# Reading a minibinder interface with a Nectriaceae Ser-Thr-rich protein

A methionine sits in the middle of this site, on a target helix flanked by a strand edge and a proline-phenylalanine patch. The target is a Ser-Thr-rich glycosyl-phosphatidyl-inositol-anchored membrane family-domain-containing protein from Nectriaceae.

Target sequence, possibly a single domain: MQTKPFFATVLALLPTVQAFEFTGPDPSVDLDFNKEITITWTGDVGKDVSHKFDVEWYSEPDKFNTIGAEITHNVADVFLSDGQYQLKFSENTKDMLRPFADKLATDKLFSFRAIFKDGDKDTTYYSQNYTVVGLD

Starting 66-residue minibinder: MSEEDRRRLERLKAETRAEVPEEYWPEFDYAARTYIDFGESLESLSDETIKRMLMGALGASLERRQ

Computed backbone of the complex, before any changes:
């Protein structure tokens, strides 16, 4: 009588841990730098990965020009379980991006990154890309 | 980056740095090196625009170090 042959099948049906994933803002909607932005995420990270992480922004408005800066580092402690972080970008950040305003409004060239400490190294997750408006 | 663009960028960094209070010079040098990687050509950007971007980078960095 073989009452246990289905454990492997049952284990295959158990929910797997979903990896960390940015879930918002909605990438079909322009990021408006004149408004408060809410970054959202779900999922988990590796067993030995810190649940505290840093959020950064990144933009590559053309092939060889890259711009980016920390959002939360030394400003706020952000934890995986928080599920969201709200910010409004300053005029300083806008000044970095203004020269590329037309490209950023037309093409999806702006994103967020989540950077987790994973022992001696960082593990980085990337959001979808966004168009940007509100850089007046 | 061409040698001409490199010299122009170094000049603009030096000019912008001179407008920054001396206490912020290390942070300016960090932000200018770290937050903006200008590409192979700067010809589409005016000197004033480049300086404004450099000051923006300094300001963004200082906001996080309070």
């Amino acid at each position: 009588m073989q009452t246990k042959p289905f454990f492997a099948t049952v284990l295959a049906l158990l929910p797997t841990v979903q990896a960390f994933e940015f879930t918002g803002p909605d990438p079909s909607v322009d990021l408006d730098f004149n408004k408060e932005i809410t970054i959202t995420w779900t999922g988990d990270v590796g067993k030995d990965v810190s649940h505290k992480f840093d959020v950064e922004w990144y933009s590559e408005p053309d092939k060889f020009n890259t711009i980016g800066a920390e959002i939360t580092h030394n400003v706020a402690d952000v934890f995986l379980s928080d599920g969201q972080y709200q910010l409004k970008f300053s005029e300083n950040t806008k000044d970095m991006l203004r020269p590329f305003a037309d490209k950023l409004a037309t093409d999806k060239l702006f994103s967020f990154r989540a950077i987790f400490k994973d022992g001696d190294k960082d593990t980085t997750y990337y959001s979808q890309n966004y168009t940007v408006v509100g850089l007046d | 980056m061409s040698e001409e663009d490199r010299r122009r960028l170094e000049r603009l960094k030096a000019e912008t740095r001179a407008e920054v209070p001396e206490e912020y010079w290390p942070e300016f040098d960090y932000a200018a090196r770290t937050y903006i990687d200008f590409g192979e050509s700067l010809e589409s950007l005016s000197d004033e625009t480049i300086k404004r971007m450099l000051m923006g980078a300094l300001g963004a960095s200082l906001e996080r170090r309070q």

Binder residues 35 to 39 pair their backbone with target F64, T66 and G68, while the binder's third helix lies across target N92, D95, M96 (that methionine), P99 and F100. The structures are computed, and every outcome is a prediction from a modelled interface, with nothing measured. Each mutant is compared with the baseline, the best design so far, and mutations always refer to the binder.

## 1. E63->M

Binder E63, in helix 3, hydrogen-bonds to target S90 and N92. Methionine is predicted to be strongly deleterious. The mutant has no reliable bound position, plausibly because a thioether is a poor substitute for a carboxylate beside these polar groups.

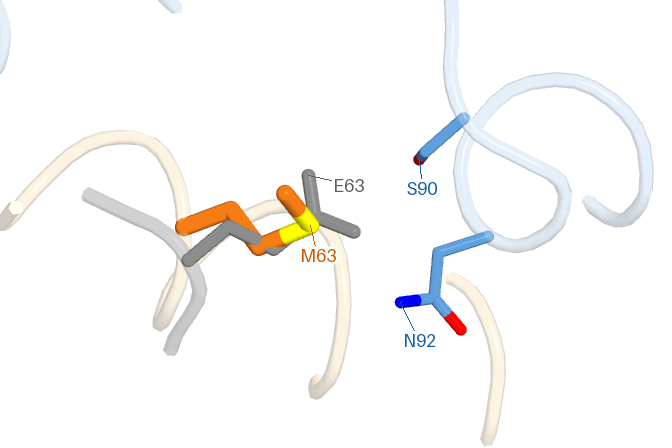
E63->M overlaid on the earlier pose, with the old side chain gray, the new one orange and target S90 and N92 blue. Dashes in these pictures mark polar contacts in a single prediction; the discussion ignores those that don't recur across predictions.

## 2. A60->E

Binder A60 only grazes target N92, T93 and M96. With glutamate, computed binding goes down sharply. The new side chain reaches target A69 and hydrogen-bonds to T93, but fitting a larger, charged group here probably costs more than those contacts return.

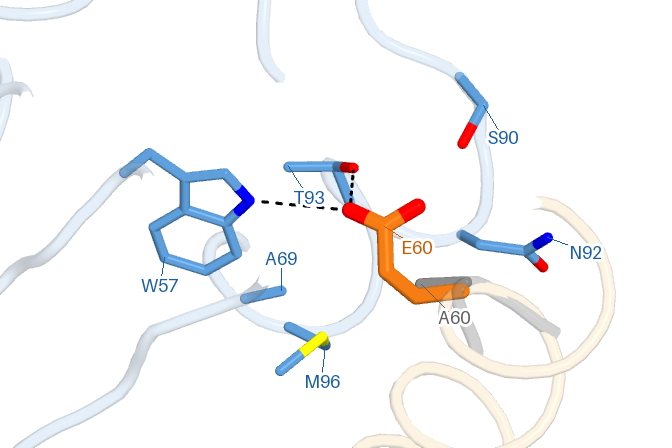
A60->E among target W57, A69, N92, T93 and M96.

## 3. R52->V

In helix 3, R52 forms a salt bridge with target D95 but also lies near target R98. Valine is predicted to be beneficial and enters the baseline. It still rests against D95, and binder M53 gains contact with target M96. Less charge repulsion and better neighbouring packing may outweigh the lost bridge.

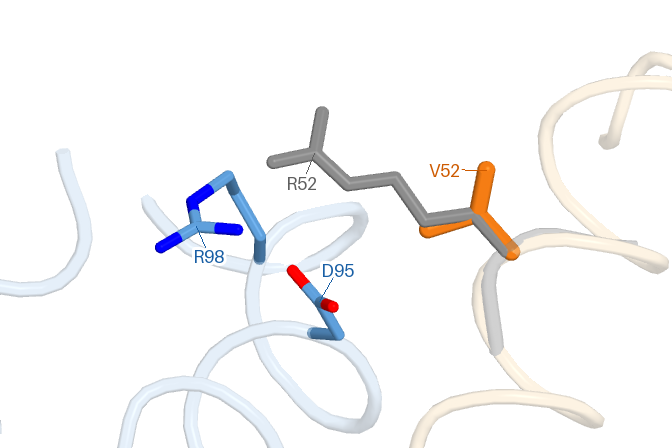
R52->V beside target D95 and R98.

## 4. D37->R + G56->F

Strand residue D37 pairs its backbone with target T66, while helical G56 brushes target N92, D95 and M96. The modelled interface deteriorates badly, and no convincing complex emerges. A ring in place of glycine could crowd the target helix, though this pair cannot separate the causes.

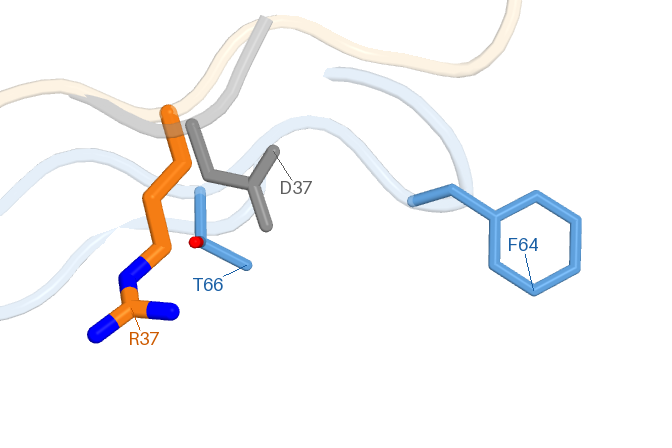
D37->R overlaid on the earlier pose, near target F64 and T66.

## 5. D37->R + G39->A

Both original residues use backbone hydrogen bonds, D37 to target T66 and loop residue G39 to target N65. This mutant is inferior by the score. R37 keeps its pairing, while A39 bonds to target F64 instead. Alanine may restrict the loop, but the charge reversal could also contribute.

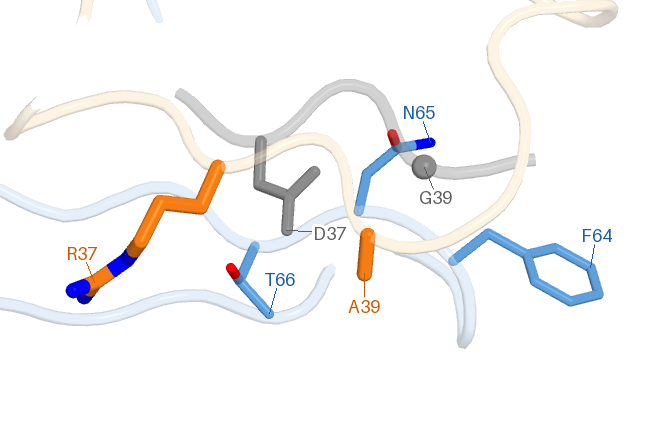
D37->R + G39->A along target F64, N65 and T66.

## 6. R64->A

Near the end of helix 3, R64 lies against target E70 and V75 and forms a salt bridge with E70. Alanine is predicted to be severely damaging. It hardly reaches the target, and binder M53 loses target M96, so in this background nothing seems to replace the arginine's contribution.

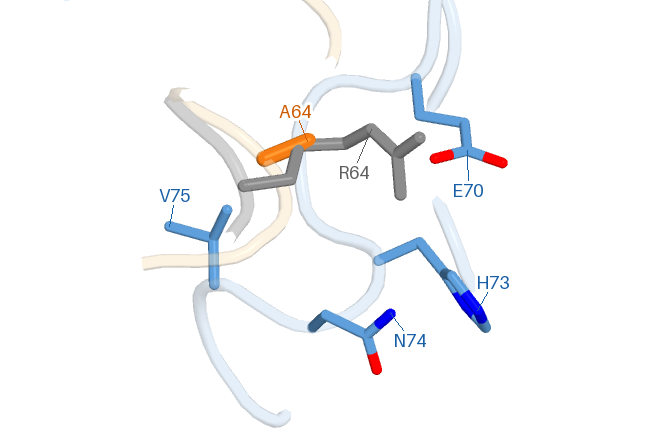
R64->A near target E70, H73, N74 and V75.

## 7. V52->A

Binder V52 leans on target D95. Trimming it sends computed binding far down. A52 scarcely meets D95, and the contact between binder M53 and target M96 disappears. Alanine is as uncharged as valine, so this position apparently needs some bulk as well.

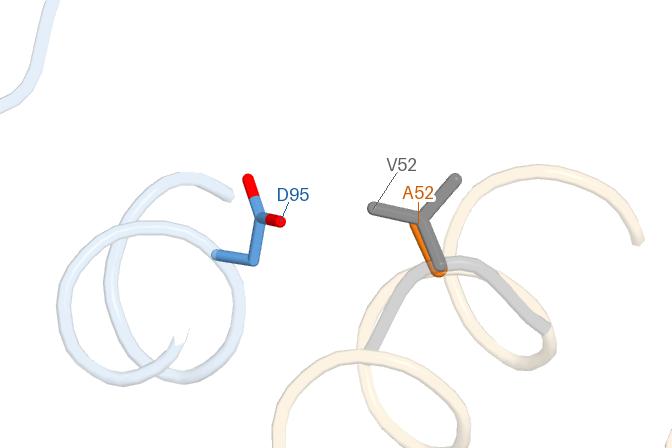
V52->A facing target D95.

## 8. D37->R + E40->G

Binder D37 pairs with target T66, and loop residue E40 rests on target F64. The combination is superior by the score, and both mutations carry forward. R37 retains the pairing, while G40 makes a backbone hydrogen bond to target N65. Glycine's flexibility or reduced negative charge may help, but neither mutation is isolated.

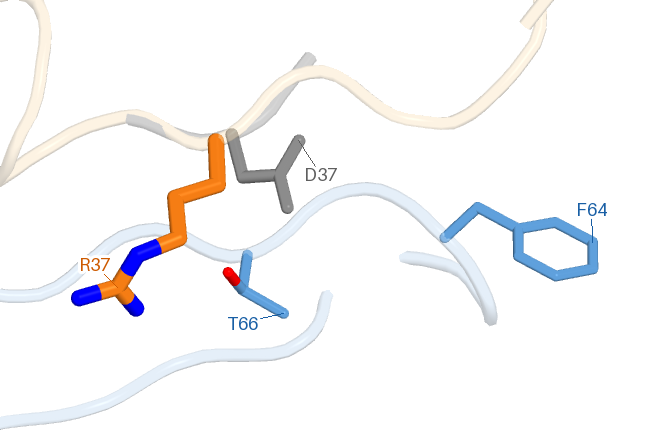
D37->R beside target F64 and T66.

## 9. M55->K + R64->A

Helical M55 skims target N92, while R64 contacts target E70 and V75. Together the mutations are predicted to be deleterious. K55 stays marginal, A64 touches E70, and binder R65 takes over the salt bridge, apparently without fully compensating.

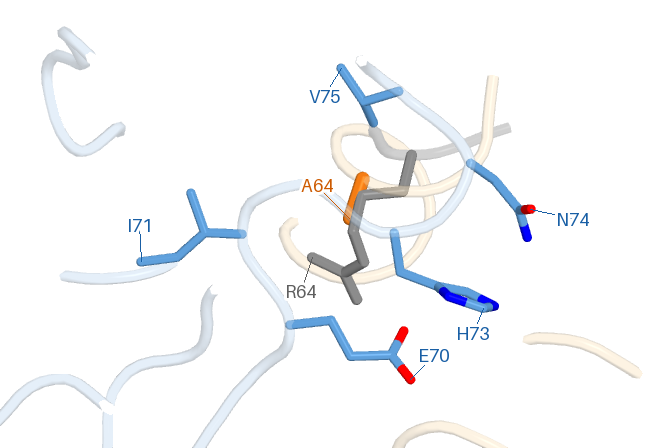
R64->A with target E70, I71, H73, N74 and V75.

## 10. G59->F + R64->K

Binder G59 sits just within reach of target N92, and R64 bridges to target E70. The result is far inferior by the score, with no dependable docking geometry. Since lysine preserves the charge, crowding by phenylalanine is a reasonable but unproven suspect.

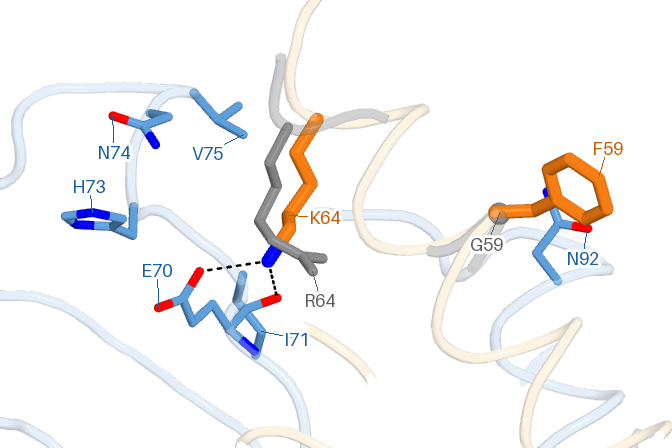
G59->F + R64->K with target E70, I71, V75 and N92.

## 11. M55->K

Binder M55 has only a glancing contact with target N92. Lysine is predicted to be neutral, and the baseline keeps methionine. K55 makes no lasting target contact, suggesting a peripheral position and pointing to R64->A as the liability in mutant 9.

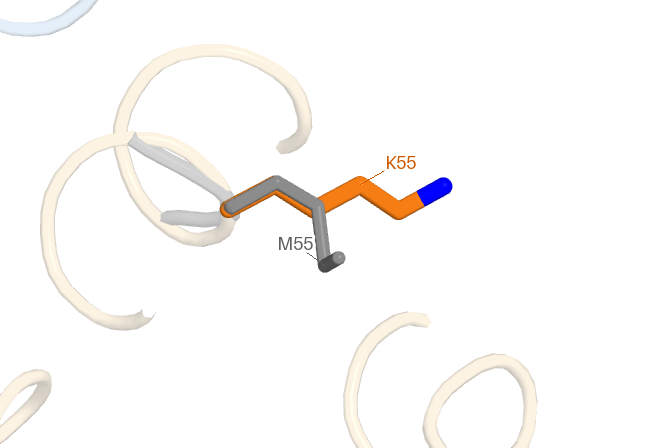
M55->K, with no target residue near enough to draw.

## 12. G40->D + R64->K

Binder G40 hydrogen-bonds through the backbone to target N65, and R64 holds the bridge to target E70. Computed binding goes down. D40 trades its hydrogen bond for contact with target F64. K64 lies against target E70, I71 and V75 and bonds to the E70 backbone, but forms no salt bridge. Either exchange could explain the decline.

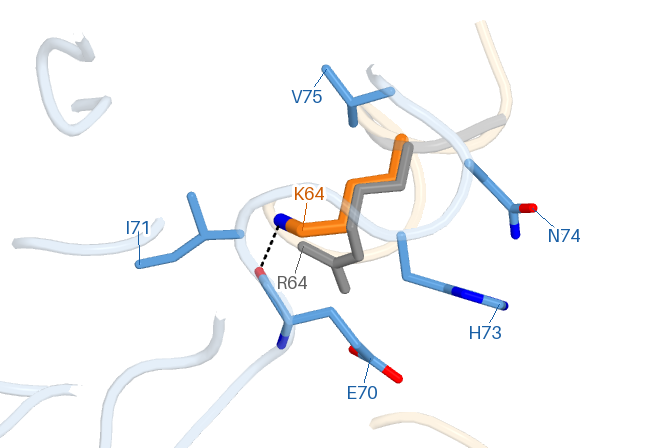
R64->K beside target E70, I71, H73, N74 and V75.

## 13. G56->A + R64->A

Binder G56 hardly meets target N92, D95 and M96, whereas R64 engages target E70 and V75. The modelled interface improves, and this pair joins the baseline.

A56 now nestles against target N92 and D95. A64 contacts target E70, I71 and T72 and pairs its backbone with H73. Binder R65 supplies the bridge to E70, while binder F38 and E63 gain packing against target N65 and N92, respectively.

Since R64->A fares poorly in the earlier backgrounds, its effect seems to depend on context. Perhaps the added methyl at 56 seats the helix so that a small residue at 64 can approach the target loop, although G56->A is not tested alone.

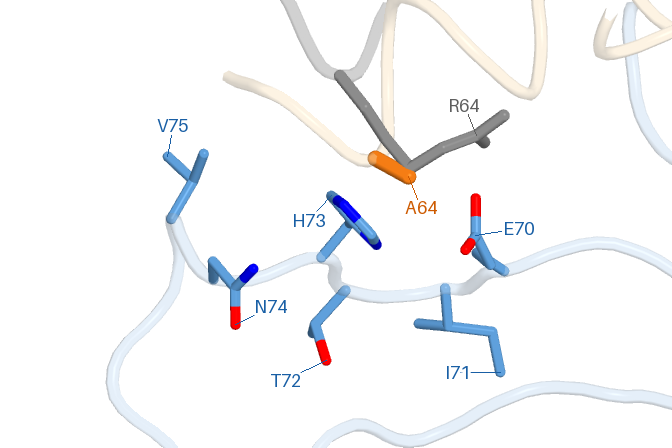
R64->A against target E70, I71, T72 and H73.

## 14. A56->L

Binder A56 fits against target N92 and D95. Leucine is predicted to be highly damaging and leaves no credible bound arrangement. Together with the phenylalanine in mutant 4, this suggests room for a methyl group and little more.

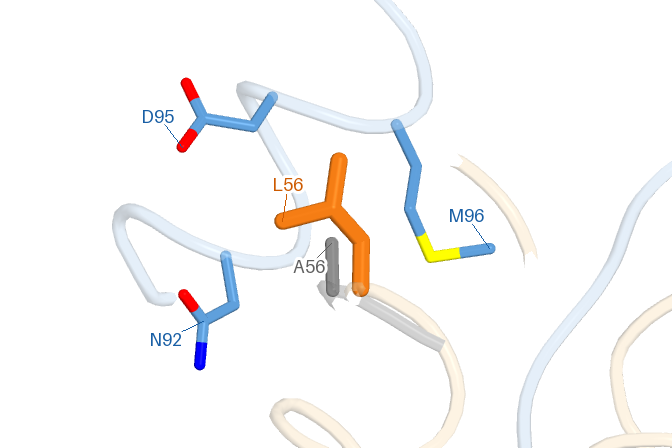
A56->L near target N92, D95 and M96.

## 15. G40->V

Binder G40 makes the loop's backbone bond to target N65. With valine, the modelled interface deteriorates. That bond goes, V40 merely brushes target F64, and binder F38 loses N65. The loop probably prefers a shape accessible to glycine, as glutamate and aspartate also miss this bond.

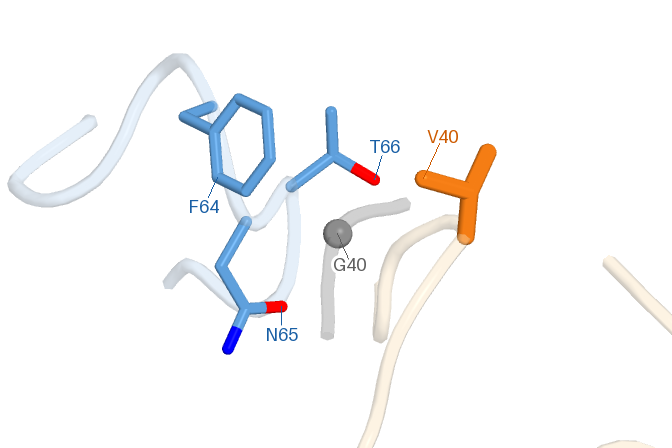
G40->V beside target F64, N65 and T66.

## 16. F38->Y

Strand residue F38 lies against target N65. Adding a hydroxyl makes computed binding go down steeply. Y38 only grazes target F64 and N65. The polar group may be hard to accommodate, but the contacts alone do not explain so large a drop.

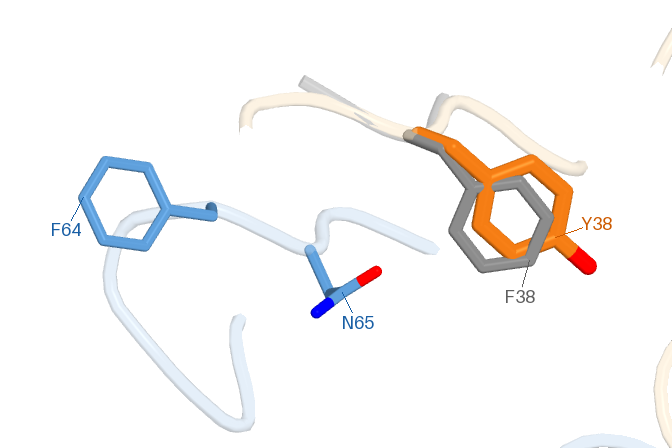
F38->Y next to target F64 and N65.

## 17. R37->Q + M53->H

Binder R37 pairs with target T66, and M53 covers target M96, P99 and F100. This pair is predicted to be strongly deleterious, and the binder cannot be placed with confidence. Polar, rigid histidine seems a poor match for that hydrophobic patch, though a role for glutamine is not excluded.

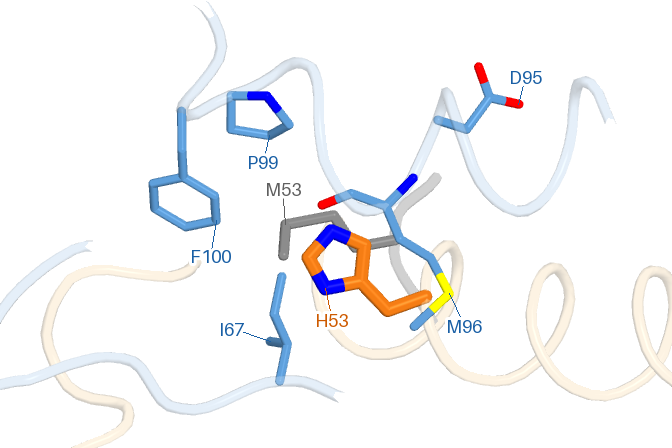
M53->H among target I67, M96, P99 and F100.

## 18. Y35->I + R65->Q

In helix 2, Y35 pairs its backbone with target G68, contacts A69 and M96, and hydrogen-bonds to E70. Binder R65 bridges to target E70 and rests on H73. The mutant is inferior by the score. I35 keeps only faint contacts and Q65 no steady ones, while binder Y30, F38 and V52 lose interactions with target E70, N65 and D95, respectively. Both mutations likely disturb the network around E70.

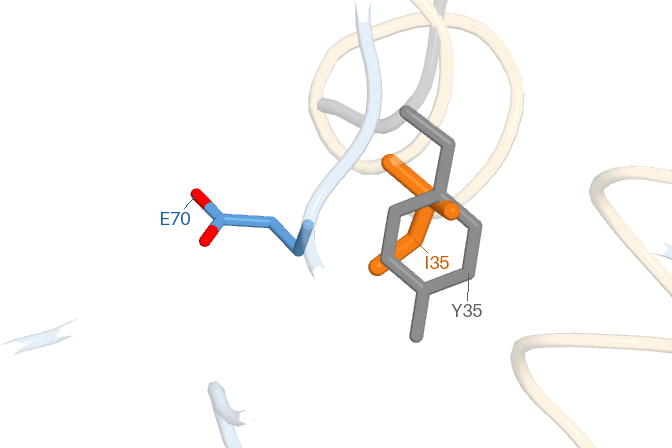
Y35->I near target E70, with the old binder overlaid on the new pose.

## What the predictions favor

The best design is mutant 13, far superior to the start by the score and with a confidently modelled interface. It carries D37->R + E40->G + R52->V + G56->A + R64->A.

Final sequence: MSEEDRRRLERLKAETRAEVPEEYWPEFDYAARTYIRFGGSLESLSDETIKVMLMAALGASLEARQ

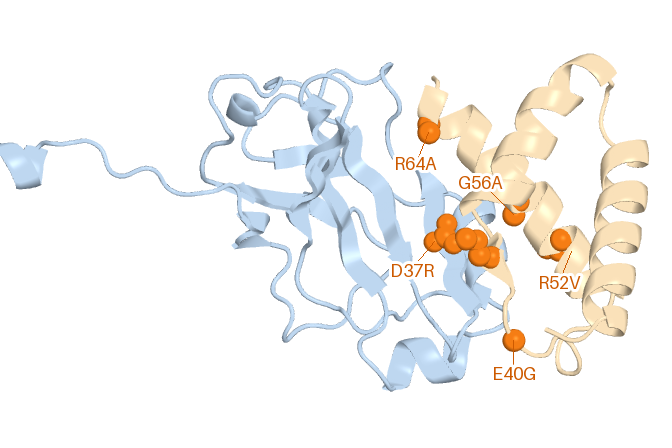
The final complex, with the target pale blue, the binder pale orange and side chains that differ from the start as orange spheres.

Along the target's strand edge, the predictions favor backbone pairing from binder positions 35 to 39, with tyrosine at 35, phenylalanine at 38 and flexible glycines at 39 and 40. Against the target helix, they favor carefully sized nonpolar side chains: valine at 52, methionine at 53 and alanines at 56, 57 and 60. Binder E63 supplies hydrogen bonds to target S90 and N92. Target E70 is best served by binder Y30 and Y35 plus an arginine, with alanine at 64 favored only alongside A56 and a bridge from R65.

The predictions argue against bulk at binder 56 and possibly 59, glutamate at 60, a hydroxyl at 38, trimming 52 to alanine and removing the carboxylate at 63.